# Editing a nanobody against a Helicobacter Spx/MgsR family transcriptional regulator

Target, the Helicobacter Spx/MgsR family regulator: MKKCAKIYGIRNCGSVQKALKFLELANVRYDFIDFKLNPPSQADITRWCEIFGIESLLNSKGMTYKKLGLGKQNLNLEDKLKQIEQHPTLIKRPIIEIYETLDTKQPKEFLIGFDETKYKATFSDS

Starting nanobody, numbered sequentially along the chain: EVQLVESGGGVVQPGGSLRLSCVASRIGYILYGVAWYRQTPGNQRDWLATILLLGTTDYADSVKGRFTVSRDNAKNTVYLQMNSLRPEDTALYYCRDLSHLYWGQGTLVTVSS

Every structure and every effect on binding here is a computational prediction, not a measurement.

## Variant 1

Q: Binder Tyr32 (CDR1) rests on target Phe52 and Gly53, and binder Gly55 (CDR2) grazes target Glu50. In CDR3, Leu98 meets target Ile51 and Phe110, and Ser99 meets target Phe52. Do Tyr32Arg, Gly55Asp, Leu98Tyr and Ser99Phe together leave affinity intact?

A: No, predicted affinity drops. The variant cannot be placed reliably, and no single edit can be blamed. The starting design remains the baseline.

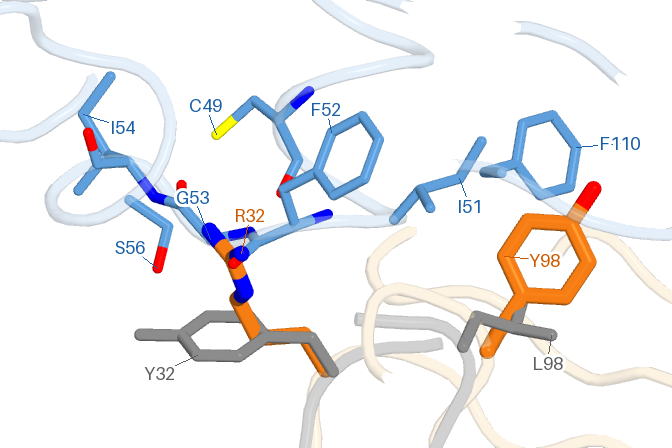
Tyr32Arg and Leu98Tyr laid onto the earlier pose near target Ile51, Phe52 and Phe110, with old side chains gray, new ones orange and target residues blue. The close-ups each come from a single predicted structure, whose polar contacts are dashed; the text counts only contacts that most of the models share.

## Variant 2

Q: Binder Leu54 (CDR2) lies against target Glu50 and hydrogen-bonds to it through its backbone. Is Leu54Tyr a gain or a loss?

A: Seemingly neither; the prediction is a wash. Tyrosine keeps both contacts and reaches target Leu77, to no evident benefit. The baseline stays.

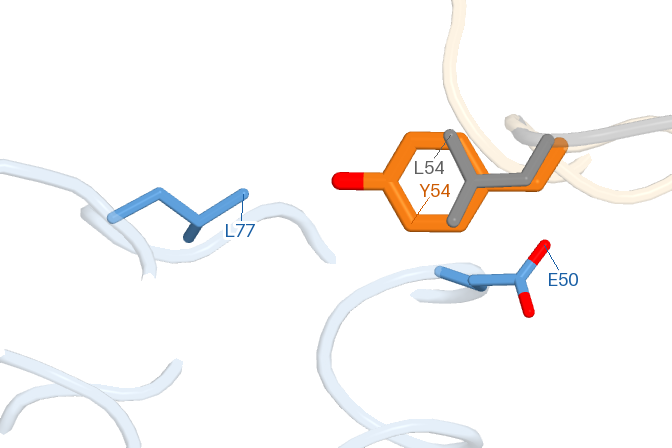
Leu54Tyr with target Glu50 and Leu77.

## Variant 3

Q: Binder Ser99 sits against target Phe52. Is it true that Ser99Ile would leave binding unaffected?

A: No, binding is predicted to drop, and the pose becomes uncertain. Isoleucine might seem a natural partner for an aromatic ring, but its branched side chain may need more room than exists here. The edit is dropped.

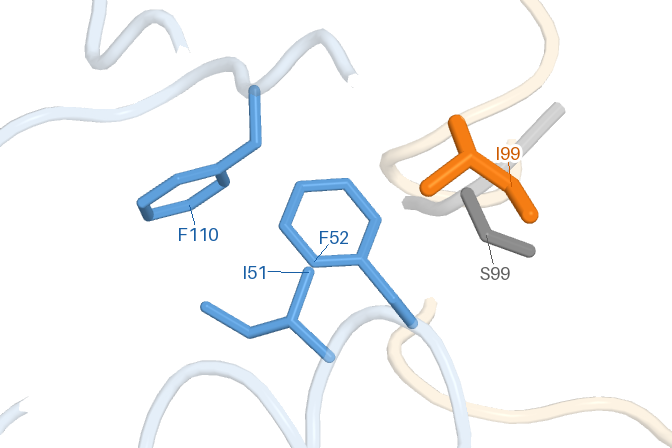
Ser99Ile with target Ile51, Phe52 and Phe110.

## Variant 4

Q: Binder Gly33 (CDR1) and Leu54 make backbone hydrogen bonds with target Glu50, while Tyr32 and Leu98 cover target Ile51 to Gly53 and Phe110. Is combining Tyr32Ile, Gly33Asn, Leu54Pro and Leu98Phe worth pursuing?

A: No, it is predicted to bind worse, with no dependable pose. Proline has no backbone NH to donate, which may contribute, though the edits cannot be separated. None is kept.

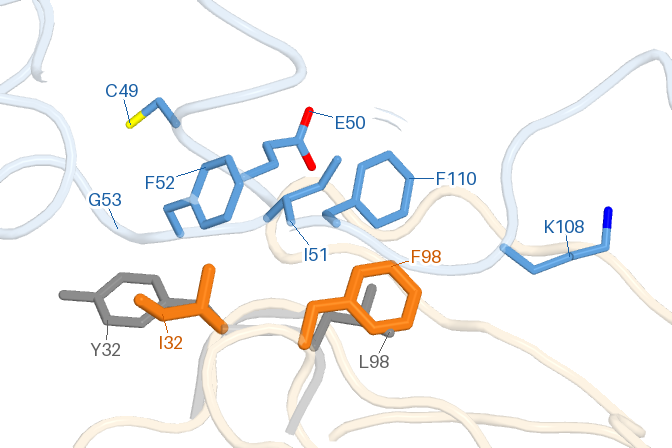
Leu98Phe and Tyr32Ile laid onto the earlier pose near target Ile51, Phe52 and Phe110.

## Variant 5

Q: Binder His100 (CDR3) only brushes target Lys118. Does His100Asn leave affinity intact?

A: Predicted affinity actually increases. Asparagine brushes the lysine just as lightly, so the contacts do not explain the gain. This becomes the baseline.

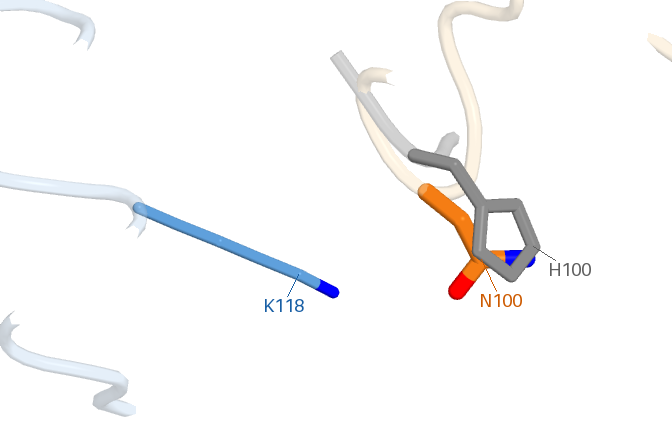
His100Asn with target Lys118.

## Variant 6

Q: Binder Tyr32 now covers target Ile51, Phe52 and Gly53, and Leu98 meets target Phe110. In CDR2, Leu53 leans on target Glu50 and Gly55 grazes it. Are Tyr32Phe, Leu53Ile, Gly55Pro and Leu98Phe together a gain or a loss?

A: Seemingly a large loss, as modelled. No trustworthy pose emerges. Three edits look conservative, but preserving hydrophobicity does not preserve shape, and proline stiffens a loop. The culprit is unresolved, and the baseline stays.

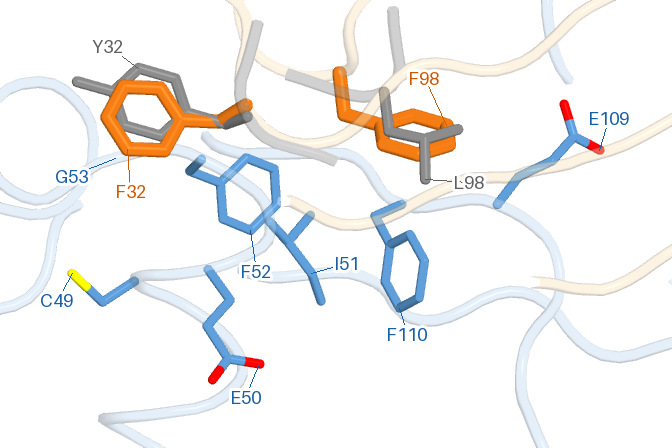
Tyr32Phe and Leu98Phe with target Ile51, Phe52 and Phe110.

## Variant 7

Q: Binder Asp58 (CDR2) skims target Gln106. In CDR3, Ser99 meets target Phe52, Asn100 brushes target Lys118, and Leu101 rests on that lysine. Would Asp58Asn, Ser99Arg, Asn100His and Leu101Gln leave binding unaffected?

A: No, predicted binding drops. Yet Asn58 settles against target Gln106, Arg99 hydrogen-bonds to target Ser56, and Gln101 bonds to the backbone of target Phe110. Undoing the helpful edit at binder position 100 may account for part of the loss. The set is discarded.

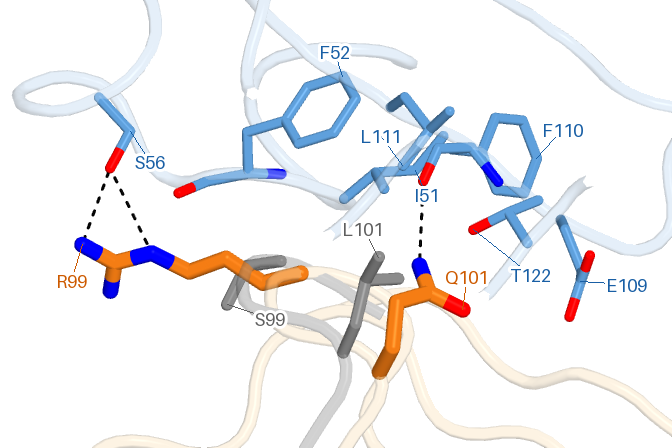
Ser99Arg and Leu101Gln with target Phe52, Ser56 and Phe110.

## Variant 8

Q: Binder Leu52 (CDR2) presses on target Glu50 and Ile51. Is Leu52Gly worth pursuing?

A: Yes, it is predicted to bind better. Glycine itself hardly meets the target, and binder Tyr32 loses target Ile51, but binder Gly55 and Thr56 gain hydrogen bonds to target Glu50. Removing the side chain probably lets the loop close around the carboxylate, a good acceptor for backbone NH and hydroxyl groups. This is the new baseline.

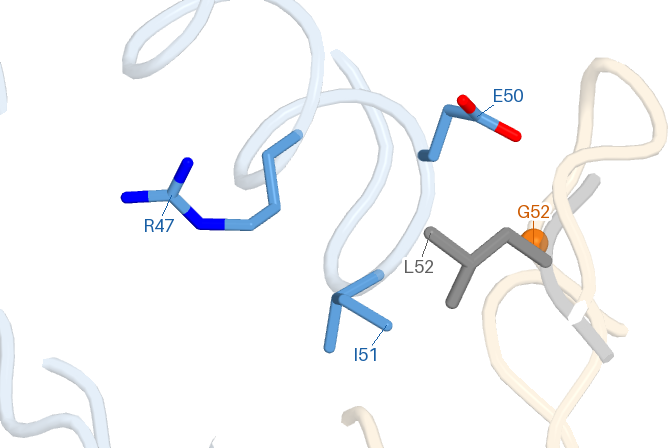
Leu52Gly with target Arg47, Glu50 and Ile51.

## Variant 9

Q: Binder Tyr32 lies over target Phe52 and Gly53. Does Tyr32Gly leave affinity intact?

A: Predicted affinity actually rises. Glycine makes only faint contact with target Glu50 and Ile51. Losing the ring may let the CDR1 backbone sit closer to the target helix, though the contacts alone do not establish this. The edit joins the baseline.

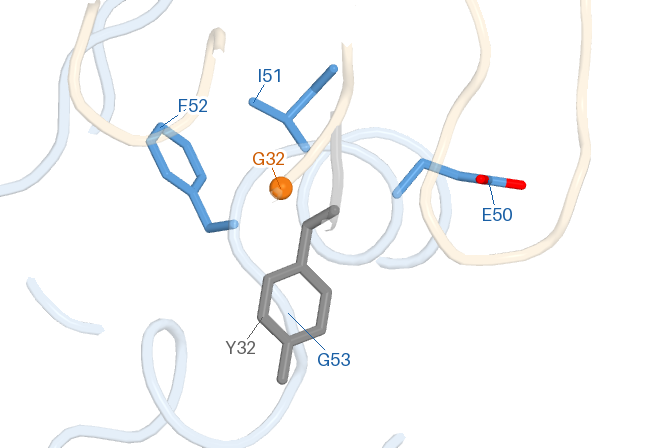
Tyr32Gly with target Glu50, Ile51, Phe52 and Gly53.

## Variant 10

Q: Binder Leu98 nestles against target Ile51 and Phe110. Is Leu98Phe alone a gain or a loss?

A: Seemingly a large loss, with no credible pose predicted. This hydrophobic spot between a target helix and strand probably cannot accommodate a broad, rigid ring. Leucine stays.

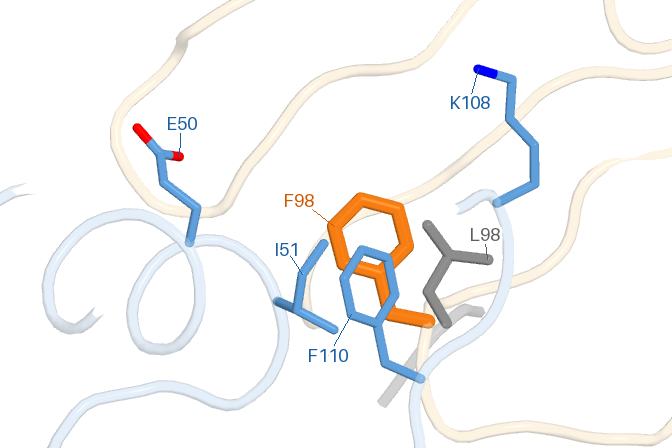
Leu98Phe laid onto the earlier pose near target Ile51 and Phe110.

## Variant 11

Q: Binder Gly33 bonds backbone to backbone with target Ile51. Binder Leu53 and Leu54 hold target Glu50, Leu54 also touches target Leu77, and Arg96 (CDR3) forms a salt bridge with target Glu109. Would Gly33Ala, Leu53Ile, Leu54Asn and Arg96Ser leave binding unaffected?

A: No, predicted binding falls sharply, and the pose is unreliable. Serine cannot make the salt bridge, and alanine may crowd the backbone contact, but neither is tested alone. The baseline stands.

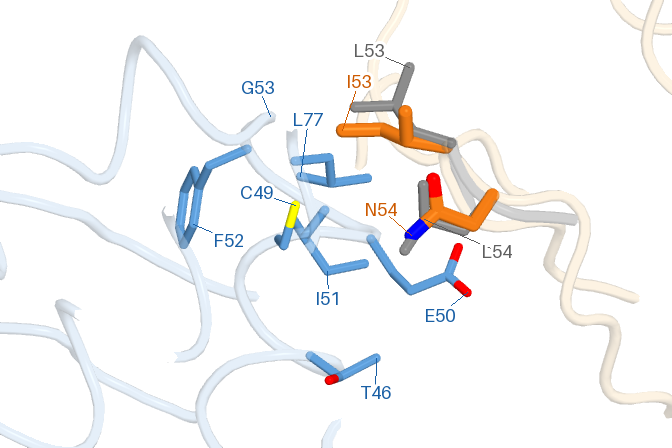
Leu53Ile and Leu54Asn laid onto the earlier pose near target Glu50 and Leu77.

## Variant 12

Q: Binder Gly52 makes only glancing contact with target Glu50. Is Gly52Ser worth pursuing?

A: No, it is predicted to bind far worse, and cannot be placed with confidence. As glycine also beats leucine here, the loop seems to need either the empty space or backbone angles that favor glycine. Gly52 stays.

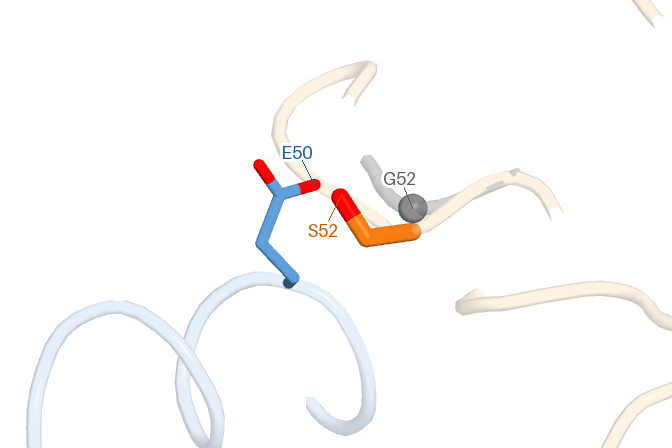
Gly52Ser laid onto the earlier pose near target Glu50.

## Variant 13

Q: Binder Leu53 rests on target Glu50 and hydrogen-bonds to it through its backbone. Does Leu53Arg leave affinity intact?

A: No, predicted affinity drops. Arginine keeps those bonds, touches target Gly53 and adds a salt bridge with target Glu55, but binder Thr56 loses its backbone bond to target Glu50. The new charge pair may not repay a disturbed grip on Glu50. The edit is dropped.

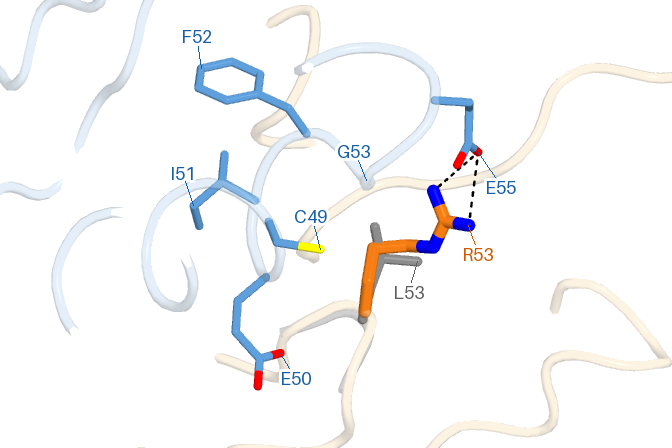
Leu53Arg with target Glu50, Gly53 and Glu55.

## Variant 14

Q: Binder Leu98 still contacts target Ile51 and Phe110. Is Leu98Val a gain or a loss?

A: Seemingly a large loss, with the predicted pose in doubt. Valine is shorter and branches nearer the backbone. Since phenylalanine also fares badly, the site probably selects for leucine's shape, and the baseline keeps it.

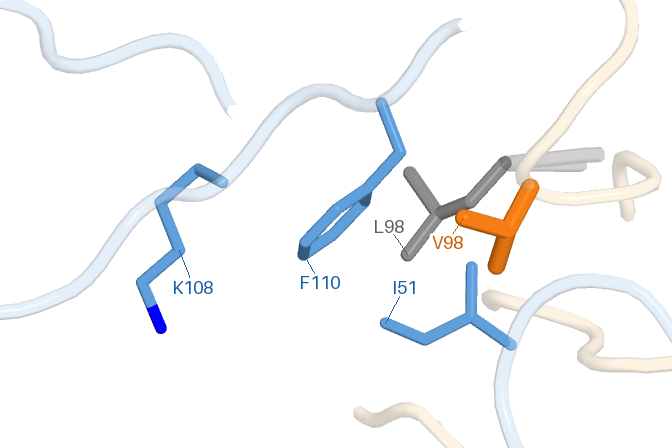
Leu98Val with target Ile51, Lys108 and Phe110.

## Variant 15

Q: Binder Gly33 bonds to the backbone of target Ile51, Gly52 and Asp58 skim target Glu50 and Gln106 respectively, and Asn100 now hydrogen-bonds to target Lys118. Would Gly33Arg, Gly52Tyr, Asp58Ser and Asn100Trp leave binding unaffected?

A: No, predicted binding drops steeply, leaving no convincing pose. Bulk in place of the glycines is a plausible cause, though nothing isolates it. None is carried forward.

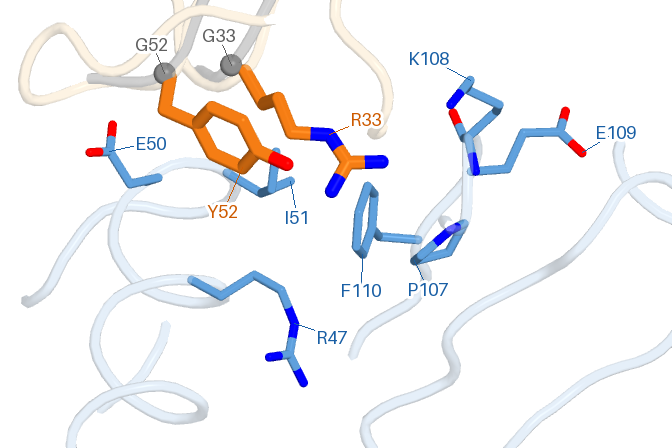
Gly33Arg and Gly52Tyr laid onto the earlier pose near target Glu50, Ile51 and Phe110.

## Variant 16

Q: Binder Gly33 touches target Ile51 through a backbone hydrogen bond. Is Gly33Phe alone worth pursuing?

A: No, it is predicted to bind much worse, with no settled pose. Two backbones this close probably leave little room for a side chain, consistent with every variant that replaces this glycine. The baseline is unchanged.

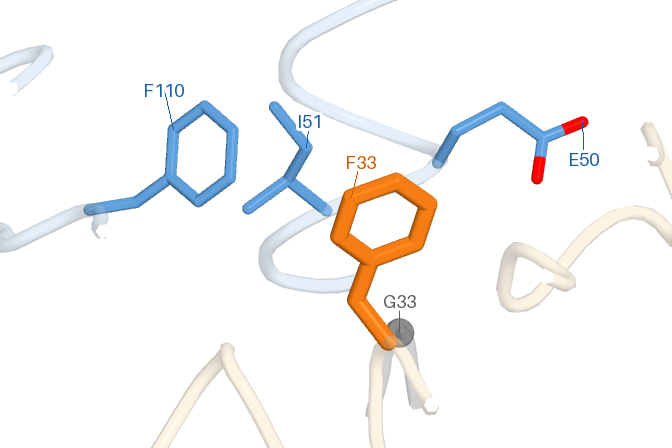
Gly33Phe with target Glu50, Ile51 and Phe110.

## Variant 17

Q: Binder Ile30 (CDR1) has no steady target contact, Asp58 skims target Gln106, Ser99 meets target Phe52, and Leu101 grazes target Phe110, Leu111 and Thr122. Do Ile30Lys, Asp58Glu, Ser99Ala and Leu101Gln leave affinity intact?

A: Predicted affinity actually increases. The longer Glu58 lies against target Gln106 and forms a salt bridge with target Lys108. Gln101 hydrogen-bonds to the backbone of target Phe110 and rests on target Leu111. Ala99 keeps the contact with target Phe52, while Lys30 finds no steady partner. The new polar links may help, but credit belongs to the set, and all four join the baseline.

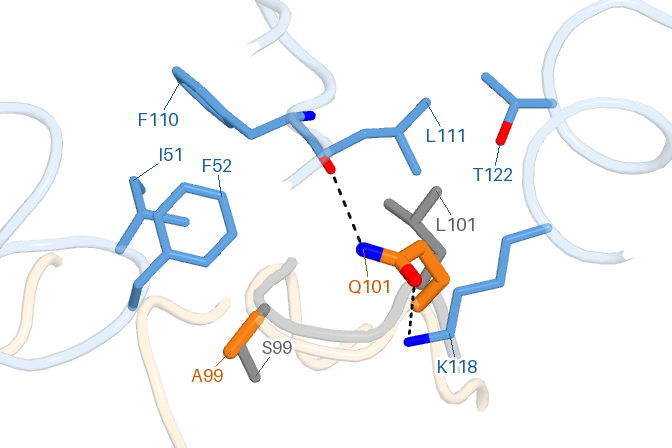
Leu101Gln and Ser99Ala with target Phe52, Phe110 and Leu111.

## Variant 18

Q: Binder Leu54 now touches target Leu77 as well as holding target Glu50. Is Leu54Tyr a gain or a loss on this baseline?

A: Seemingly a loss, in the prediction. Tyrosine adds contact with target Cys49 and Gly53 and a hydrogen bond to the backbone of target Ile54, so the contacts do not explain the drop. An edit that is neutral in one design can cost in another. Leucine stays.

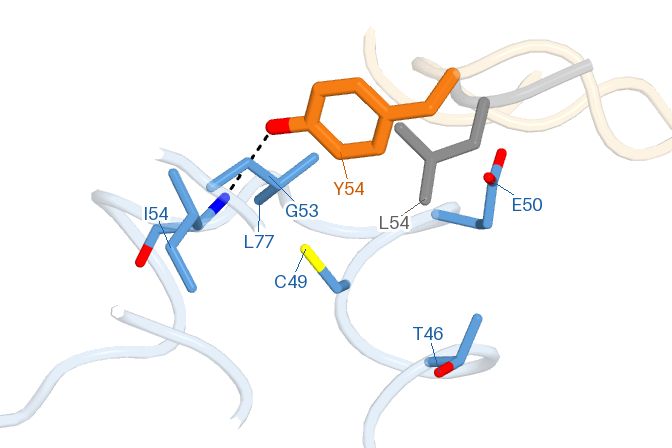
Leu54Tyr with target Cys49, Glu50, Gly53, Ile54 and Leu77.

## Variant 19

Q: Binder Ala99 sits against target Phe52. Is it true that Ala99Phe would leave binding unaffected?

A: No, predicted binding drops heavily. The ring reaches target Ser56 and Ile112, but binder Glu58 loses its salt bridge with target Lys108, and Gln101 loses target Leu111. The bulk probably shifts the binder out of position, echoing the loss with isoleucine. Alanine stays.

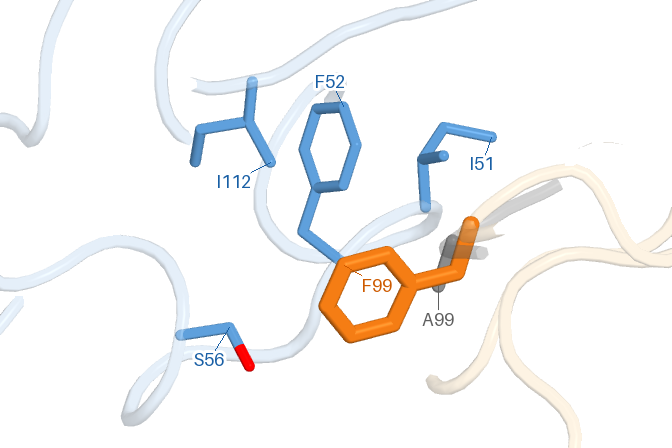
Ala99Phe with target Phe52, Ser56 and Ile112.

## What this target wants

The best design is variant 17, which carries Ile30Lys, Tyr32Gly, Leu52Gly, Asp58Glu, Ser99Ala, His100Asn and Leu101Gln. Its interface is confidently modelled, and it is predicted to bind far better than the start.

Final nanobody: EVQLVESGGGVVQPGGSLRLSCVASRIGYKLGGVAWYRQTPGNQRDWLATIGLLGTTEYADSVKGRFTVSRDNAKNTVYLQMNSLRPEDTALYYCRDLANQYWGQGTLVTVSS

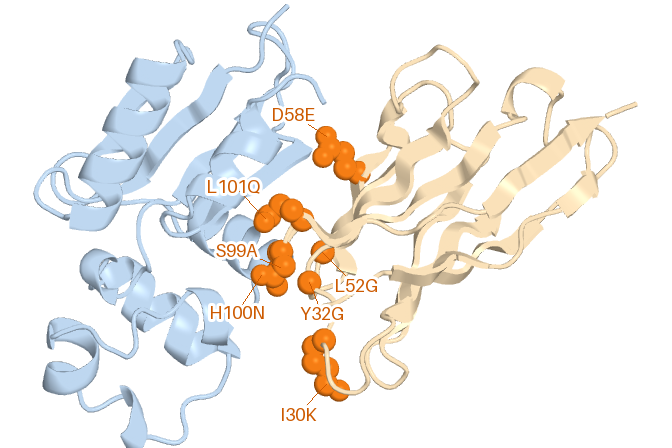
The final complex, target pale blue and binder pale orange, with side chains that differ from the start as orange spheres.

The predictions favor a close backbone fit around target Glu50 and Ile51. Binder Gly33 bonds to both, while Leu53, Leu54, Gly55 and Thr56 surround Glu50 with hydrogen bonds. Glycine is preferred at binder positions 32, 33 and 52, apparently to permit that approach.

Against target Ile51 and Phe110, they favor leucine at binder position 98, and against target Phe52, a small alanine or serine at 99. Polar partners complete the modelled interface: binder Glu58 with target Lys108 (which framework Trp47 also touches), Arg96 with target Glu109, Asn100 with target Lys118, and Gln101 with the backbone of target Phe110.

The predictions argue against side chains at binder positions 33 and 52, a larger or smaller residue at 98, and bulk at 99. They also discourage trading the CDR2 leucines for arginine at 53 or tyrosine at 54, whose extra contacts bring no predicted gain.